Student: Which surface does this antibody Fv cover on its target, a Pseudomonas carrier domain-containing protein?

Target: MTPHFIRQLVIHTICNVTGAPPEEVTAVDRVELNTRDWEQVFSRLEATLDIQTGMLTSAERSFSIDALTCVLHTKQTDDMIT

Starting design: VH: QVQLVQSGAEVKKPGSSVKVSCKASGGTSNYYYISWVRQAPGQGLEYLGEVRINNGNYNYNKKFKGRVTITADKSTSTAYMELSSLRSEDTAVYYCARGPESVNVDLGGLEYWGQGTMVTVSS VL: DVVMTQSPLSLPVTLGQPASISCRSSQSLTLSSGNTYLNWFQQRPGQSPRRLIYKASTRDSGVPDRFSGSGSGTDFTLKISRVEAEDVGVYYCMQNLDDVYTFGQGTKLEIK

Folding the sequences together gives this model.
């Protein structure tokens, strides 16, 4: 998938989990959620992209959407190559 | 102008339950967290837990396992904290608090606070 | 749970003089990302708590610049450069690294 598509997927997944509209998710520099919300977000993203990110075991609760997009795109590209 | 308005003071007997409400207003969103913190007379602050209004996802302090229930009603933007099997040590002011007008509740946490609800447990 | 320890617990200060409050956590509040999950609150007599500082050093809107926060890892400091009469109250540090937030014991600031 293109980075642009992955970015939209990240935004919409956060929206679906939290109930926030896209303009609120994109208005923050970093998205900070509780552990339960991030577990739902990453679980859905990993299932949709057919990847494993390792982020389900992270203590971090603050993520940049652009940084997440880059990591997810890299993980997906590496899995397709191998 | 976010406002958190809590239900009124309660006097309870040991062994009973109390349910405190916290209605959020003055913002444009309904997808934030509401947190609960208590303060016994002359004592410090103790976190009870939180709930995301829109999806009901919660975390709570395991110290209160089996006694605390934190819920939300997104249609009224209201969070509830219920504490059961009350003891005299549960006498405290119970506060609700929330984060800023954004999807994030934890840009540091607990930016806006309610007025507090005094719960007195006495025989 | 993360244990938060404040010192001093009682802080008498002369008006116009600086004040400093220490907070120590039982584990690091700074992740490898650089994010630090430490907050400072002020509770004036008879009032609800008010947040002053988040992420160790970021002042909330409307908080006077005489308040500053510093530190990382396990050691944190709140400073008031010149104490004013309105600063009387109890100050709490709080960690939010964990979903179960924990507070320090509080530091009571008084004018002597």
């Amino acid at each position: 998938m293109t980075p642009h598509f992955i970015r939209q997927l990240v935004i919409h997944t956060i929206c679906n989990v939290t109930g926030a509209p896209p303009e609120e998710v994109t208005a923050v520099d970093r998205v900070e959620l509780n552990t339960r919300d991030w577990e739902q977000v990453f679980s859905r993203l990993e299932a949709t992209l057919d990847i494993q990110t390792g982020m389900l075991t992270s203590a971090e609760r603050s993520f940049s959407i652009d940084a997440l997009t880059c990591v997810l795109h890299t993980k997906q590209t590496d899995d397709m190559i191998t | 102008q976010v406002q958190l308005v809590q239900s009124g003071a309660e006097v309870k007997k040991p062994g009973s339950s109390v349910k405190v409400s916290c209605k959020a207003s003055g913002g444009t969103s309904n997808y934030y967290y509401i947190s609960w913190v208590r303060q016994a007379p002359g004592q410090g602050l103790e976190y009870l837990g939180e709930v995301r209004i829109n999806n009901g996802n919660y975390n709570y302090n395991k110290k209160f396992k089996g006694r605390v229930t934190i819920t939300a009603d997104k249609s009224t933007s209201t969070a509830y904290m219920e504490l059961s099997s009350l003891r005299s040590e549960d006498t405290a002011v119970y506060y609700c608090a929330r984060g800023p007008e954004s999807v994030n509740v934890d840009l540091g946490g607990l930016e806006y606070w309610g007025q507090g609800t005094m719960v007195t447990v006495s025989s | 749970d993360v244990v938060m320890t404040q010192s001093p617990l009682s802080l008498p200060v002369t008006l116009g003089q600086p004040a400093s409050i220490s907070c120590r956590s039982s584990q690091s509040l700074t992740l490898s990302s650089g994010n630090t999950y430490l907050n400072w609150f002020q509770q004036r007599p008879g009032q609800s708590p008010r947040r002053l500082i988040y992420k160790a050093s970021t002042r909330d809107s409307g908080v006077p610049d005489r308040f500053s926060g510093s530190g990382s890892g396990t050691d944190f400091t709140l400073k008031i450069s010149r104490v004013e009469a309105e600063d009387v109250g109890v100050y709490y540090c709080m960690q939010n690294l964990d979903d179960v937030y924990t507070f320090g014991q509080g530091t009571k600031l008084e004018i002597k």

Tutor: It covers helices, short strands and loops that mix small hydrophobic side chains with charged ones. Every structure and outcome here is computed, and none is measured. HC and LC mark the binder's heavy and light chains, each numbered sequentially; unmarked residues are the target's.

Student: HC Arg52 touches Thr18 and salt-bridges Asp37; LC Ser33 hydrogen-bonds Glu60. Is HC arginine 52 to lysine, with LC serine 33 to glycine, an upgrade?

Tutor: No, it's a predicted downgrade, so the start remains our baseline. Lysine keeps the salt bridge but leaves Thr18, and glycine drops the Glu60 bond. Either loss could matter.

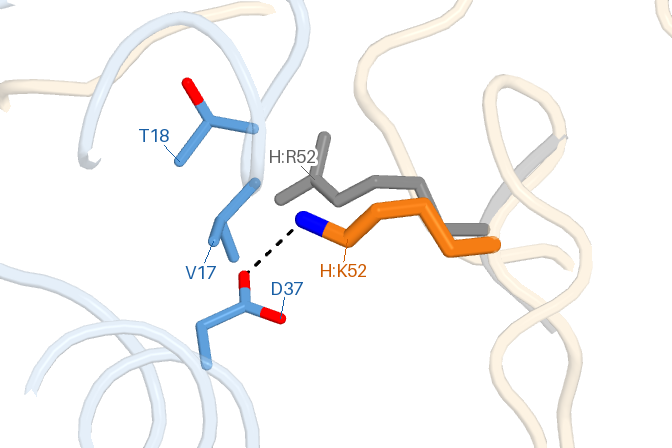
HC arginine 52 to lysine near Thr18 and Asp37, with the old side chain overlaid in gray, the new orange and the target blue. The close-ups each come from a single predicted structure, whose polar contacts are dashed; only those that persist from model to model count as bonds in the text.

Student: HC Asp106 grazes Glu32. Does HC aspartate 106 to tryptophan improve binding?

Tutor: No, it's predicted to be roughly neutral. Tryptophan rests against Glu32, but HC Tyr33 loses Asn34, perhaps offsetting that.

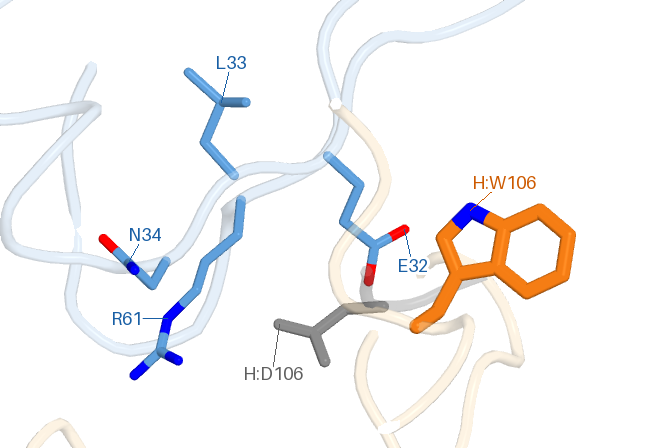
HC aspartate 106 to tryptophan beside Glu32 and Asn34.

Student: HC Ser102 hardly reaches Glu24. Where does the HC serine 102 to lysine mutant stand?

Tutor: Level with the baseline in predicted binding. Despite its opposite charge, lysine also only skims Glu24.

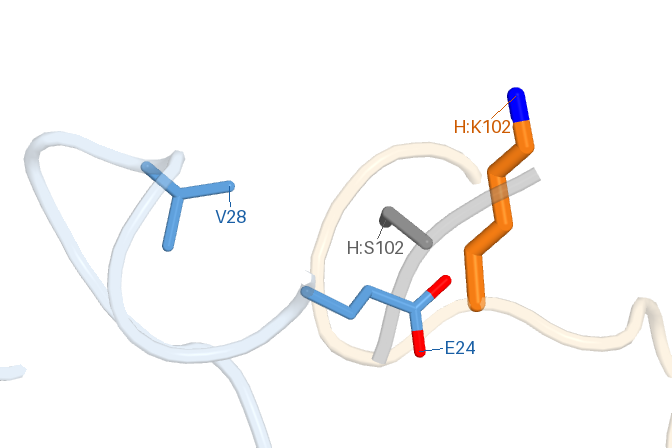
HC serine 102 to lysine near Glu24 and Val28.

Student: HC Tyr58 brushes Arg36, as HC Asp106 does Glu32. Does HC tyrosine 58 to proline, with HC aspartate 106 to asparagine, tighten the hold?

Tutor: Seemingly not; the modelled grip stays similar. Asparagine meets Glu32 and HC Val105 bonds to that residue's backbone, but hydrogen bonds to Asn34 and Asp37 disappear, possibly an even trade.

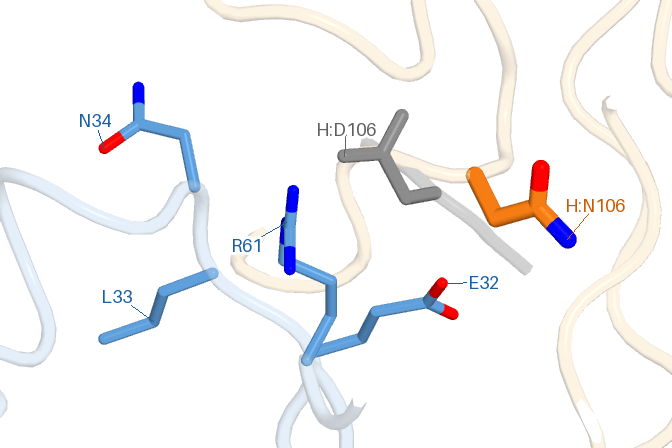
HC aspartate 106 to asparagine beside Glu32 and Leu33.

Student: HC Val103 touches Val25; LC Leu31 lies against Ala59 and Glu60. How would you classify binding after HC valine 103 to isoleucine plus LC leucine 31 to aspartate?

Tutor: Increased, by prediction, and this mutant becomes the baseline. The longer isoleucine reaches hydrophobic Ala20, Val25 and Leu33, while aspartate salt-bridges Arg30. Fuller packing, charge pairing or both may help.

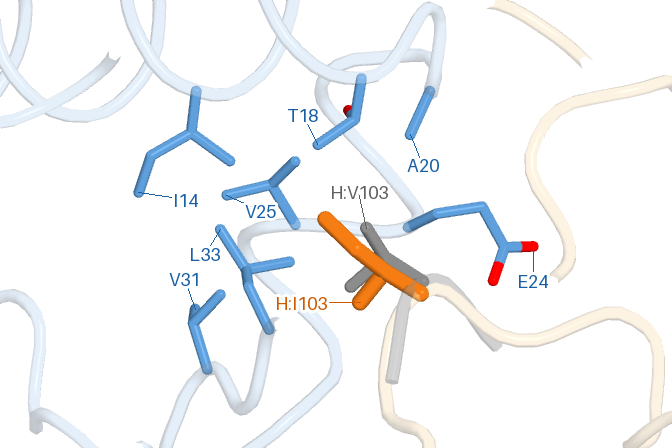
HC valine 103 to isoleucine among Ala20, Val25 and Leu33.

Student: HC Asn55 hydrogen-bonds Asp37 and the Val17 backbone. What happens with HC asparagine 55 to isoleucine?

Tutor: Binding is expected to deteriorate. Isoleucine merely grazes Val17, and its hydrocarbon side chain cannot replace the amide's hydrogen bonds, which likely explains the decline.

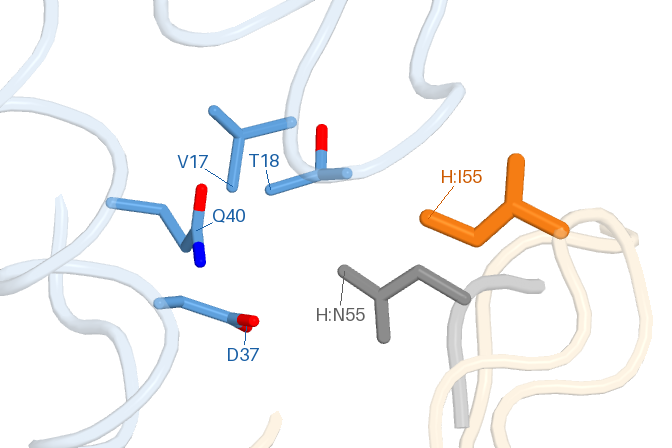
HC asparagine 55 to isoleucine near Val17 and Asp37.

Student: HC Tyr33 bonds to Asp37 and the Asn34 backbone; HC Asn54 touches Thr18. Is HC tyrosine 33 to valine, with HC asparagine 54 to threonine, an upgrade?

Tutor: No, it's a predicted sideways move. Valine forfeits the tyrosine's bonds, while threonine hydrogen-bonds the Thr18 backbone, possibly compensating.

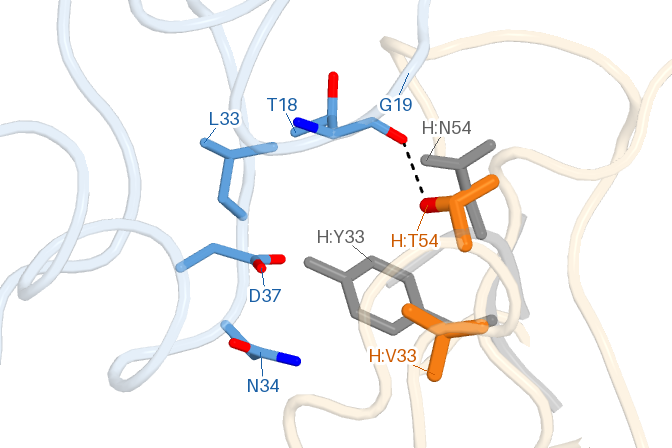
HC tyrosine 33 to valine and HC asparagine 54 to threonine, with Thr18, Asn34 and Asp37.

Student: HC Arg52 and HC Asn55 both engage Asp37. Does HC arginine 52 to threonine, with HC asparagine 55 to phenylalanine, improve binding?

Tutor: No, predicted binding is far worse. No reliable placement emerges, so new contacts are unknown. Removing both of these Asp37 partners is a plausible cause.

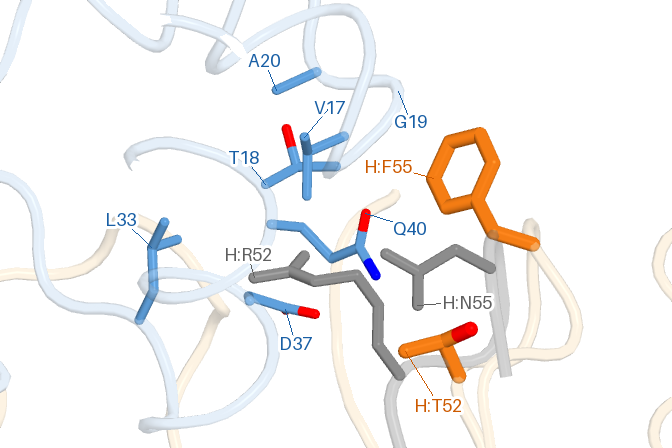
HC arginine 52 to threonine and HC asparagine 55 to phenylalanine, with Val17, Thr18 and Asp37.

Student: HC Tyr58 skims Asn34 and Arg36; HC Asn104 touches Val28 and Val31 and bonds to the Arg30 and Glu32 backbones. Where does HC tyrosine 58 to threonine plus HC asparagine 104 to isoleucine stand?

Tutor: Level with the baseline, as computed. Threonine remains peripheral and isoleucine keeps only Val28. The contacts don't explain why losing those bonds is tolerated.

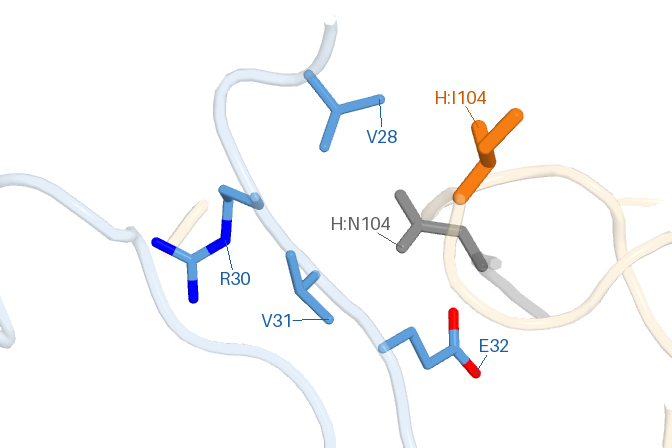
HC asparagine 104 to isoleucine near Val28, Arg30 and Glu32.

Student: HC Tyr31 covers Gly19, Ala20, Pro21 and Glu24; HC Asn54 touches Thr18. Does HC tyrosine 31 to isoleucine, with HC asparagine 54 to serine, tighten the hold?

Tutor: Seemingly yes, by prediction, and both substitutions join the baseline. Isoleucine covers just Gly19 and Ala20, while serine hydrogen-bonds the Thr18 backbone. Smaller side chains may suit this stretch, though neither earns separate credit.

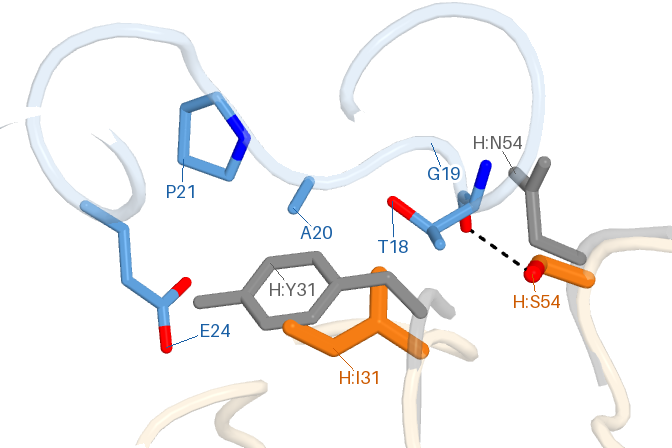
HC tyrosine 31 to isoleucine and HC asparagine 54 to serine along Thr18, Gly19 and Ala20.

Student: Starting from those contacts, how would you classify binding after HC isoleucine 31 to tyrosine plus HC serine 54 to histidine?

Tutor: Decreased, in the prediction. Tyrosine regains Pro21 and Glu24; histidine leans on Thr18 and Gly19 without serine's hydrogen bond. That bond may matter more than wider coverage.

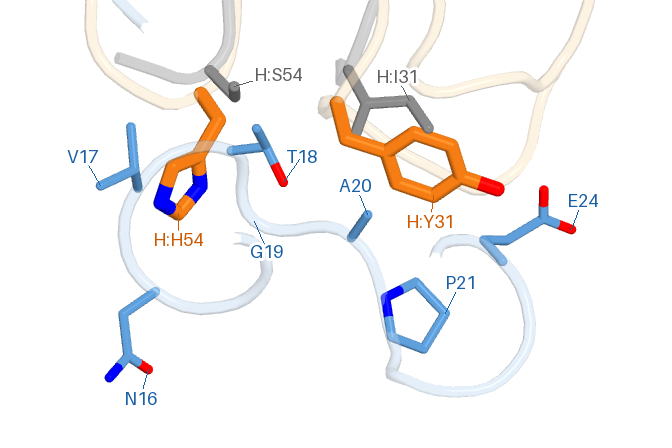
HC isoleucine 31 to tyrosine and HC serine 54 to histidine along Thr18, Gly19 and Pro21.

Student: HC Asn57 touches Arg36 and hydrogen-bonds Asp37 and Gln40; LC Ser33 brushes Arg30. What happens with HC asparagine 57 to aspartate plus LC serine 33 to alanine?

Tutor: Binding is expected to deteriorate sharply, with no dependable bound structure. The likelier culprit is aspartate, which replaces a hydrogen-bond donor with negative charge beside Asp37, but its effect isn't isolated.

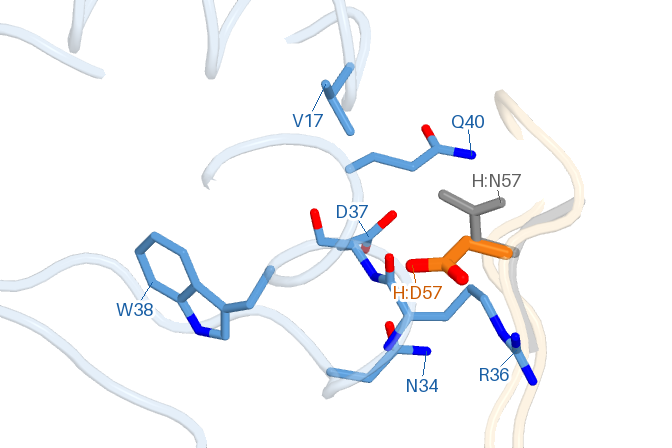
HC asparagine 57 to aspartate, superimposed on the earlier design's pose, near Arg36, Asp37 and Gln40.

Student: HC Ile103 now touches Val25, Val31 and Leu33 and pairs backbones with Glu32. Is HC isoleucine 103 to valine an upgrade?

Tutor: No, computed binding moves sideways, so isoleucine stays. Valine loses Val25 but keeps the rest. This hints that LC Asp31 contributes more to their shared gain, although the surrounding sequence differs.

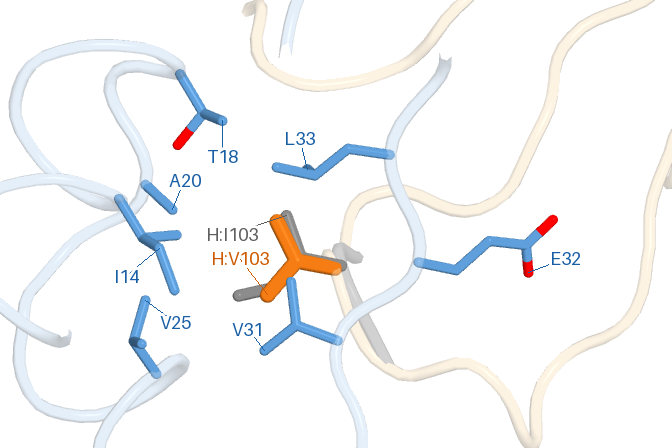
HC isoleucine 103 to valine among Val25, Val31 and Leu33.

Student: LC Asp99 touches Asn34, hydrogen-bonds Thr35 and Ala59, and salt-bridges Arg61. Does LC aspartate 99 to isoleucine improve binding?

Tutor: No, it makes predicted binding far worse. Isoleucine scarcely reaches Thr35 and Arg61, probably because holding them depends on the carboxylate's charge and hydrogen bonding.

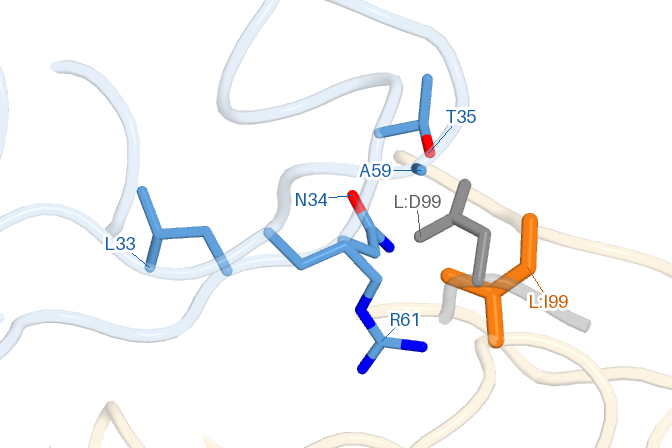
LC aspartate 99 to isoleucine beside Thr35 and Arg61.

Student: HC Arg52 still meets Thr18 and Asp37; HC Val105 rests on Arg30 and Glu32. Where does HC arginine 52 to tyrosine plus HC valine 105 to tryptophan stand?

Tutor: Far behind the baseline in predicted binding, with a placement too uncertain to read. Tyrosine cannot supply the salt bridge, and tryptophan may crowd the interface.

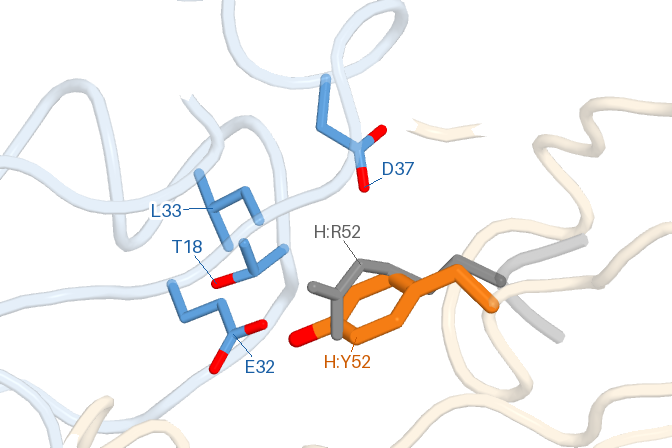
HC arginine 52 to tyrosine, with Thr18 and Asp37.

Student: LC Asp98 only skirts Ala59, Glu60 and Arg61. Does the LC aspartate 98 to glutamine mutant hold on more tightly?

Tutor: Seemingly yes; its modelled grip tightens, and glutamine is kept. It settles against Ala59 and Glu60, while LC Tyr101 gains a hydrogen bond to Glu32. Removing negative charge near Glu60 may relieve repulsion.

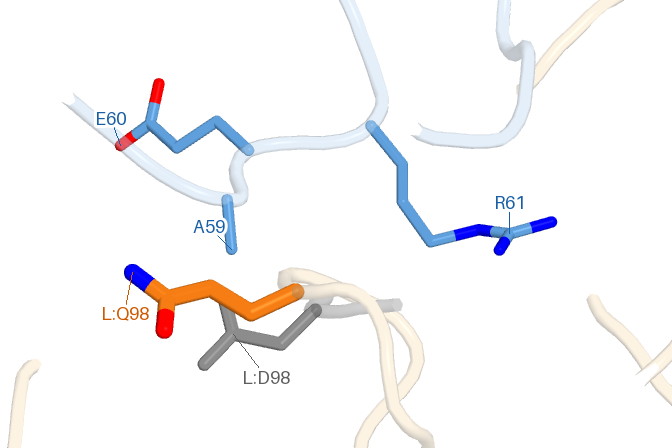
LC aspartate 98 to glutamine beside Ala59, Glu60 and Arg61.

Student: Which design comes out best overall?

Tutor: The one carrying HC Ile31, HC Ser54, HC Ile103, LC Asp31 and LC Gln98. It has a confidently modelled interface and is predicted to bind far better than the start.

Its sequence: VH: QVQLVQSGAEVKKPGSSVKVSCKASGGTSNIYYISWVRQAPGQGLEYLGEVRISNGNYNYNKKFKGRVTITADKSTSTAYMELSSLRSEDTAVYYCARGPESINVDLGGLEYWGQGTMVTVSS VL: DVVMTQSPLSLPVTLGQPASISCRSSQSLTDSSGNTYLNWFQQRPGQSPRRLIYKASTRDSGVPDRFSGSGSGTDFTLKISRVEAEDVGVYYCMQNLQDVYTFGQGTKLEIK

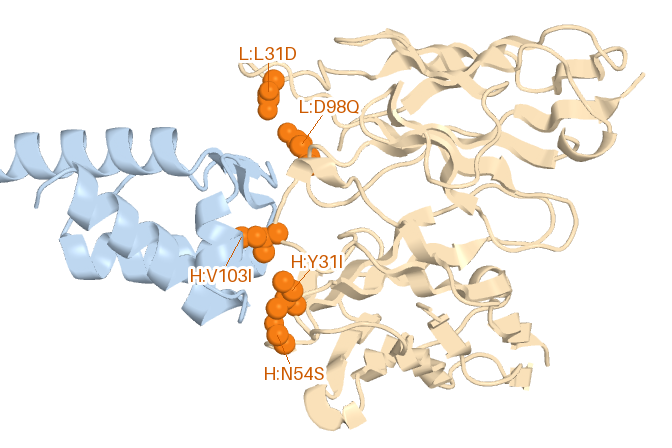
The final complex, target pale blue and binder pale orange, with side chains that differ from the start as orange spheres.

Student: So what does this target want from a binder?

Tutor: The predictions favor two polar anchors. Around Asp37, keep positive HC Arg52 and the neutral amides HC Asn55 and HC Asn57. At Thr35 and Arg61, keep the carboxylate of LC Asp99.

They also favor acidic LC Asp31 facing Arg30, neutral LC Gln98 beside Glu60, isoleucine or valine at HC 103 against Leu33, and the compact pairing of HC Ile31 and HC Ser54 along Thr18 to Ala20.

They argue against hydrophobic replacements at the anchors and, more tentatively, against negative charge beside Asp37 or Glu60. Larger side chains at HC 102 or HC 106 bring no predicted benefit.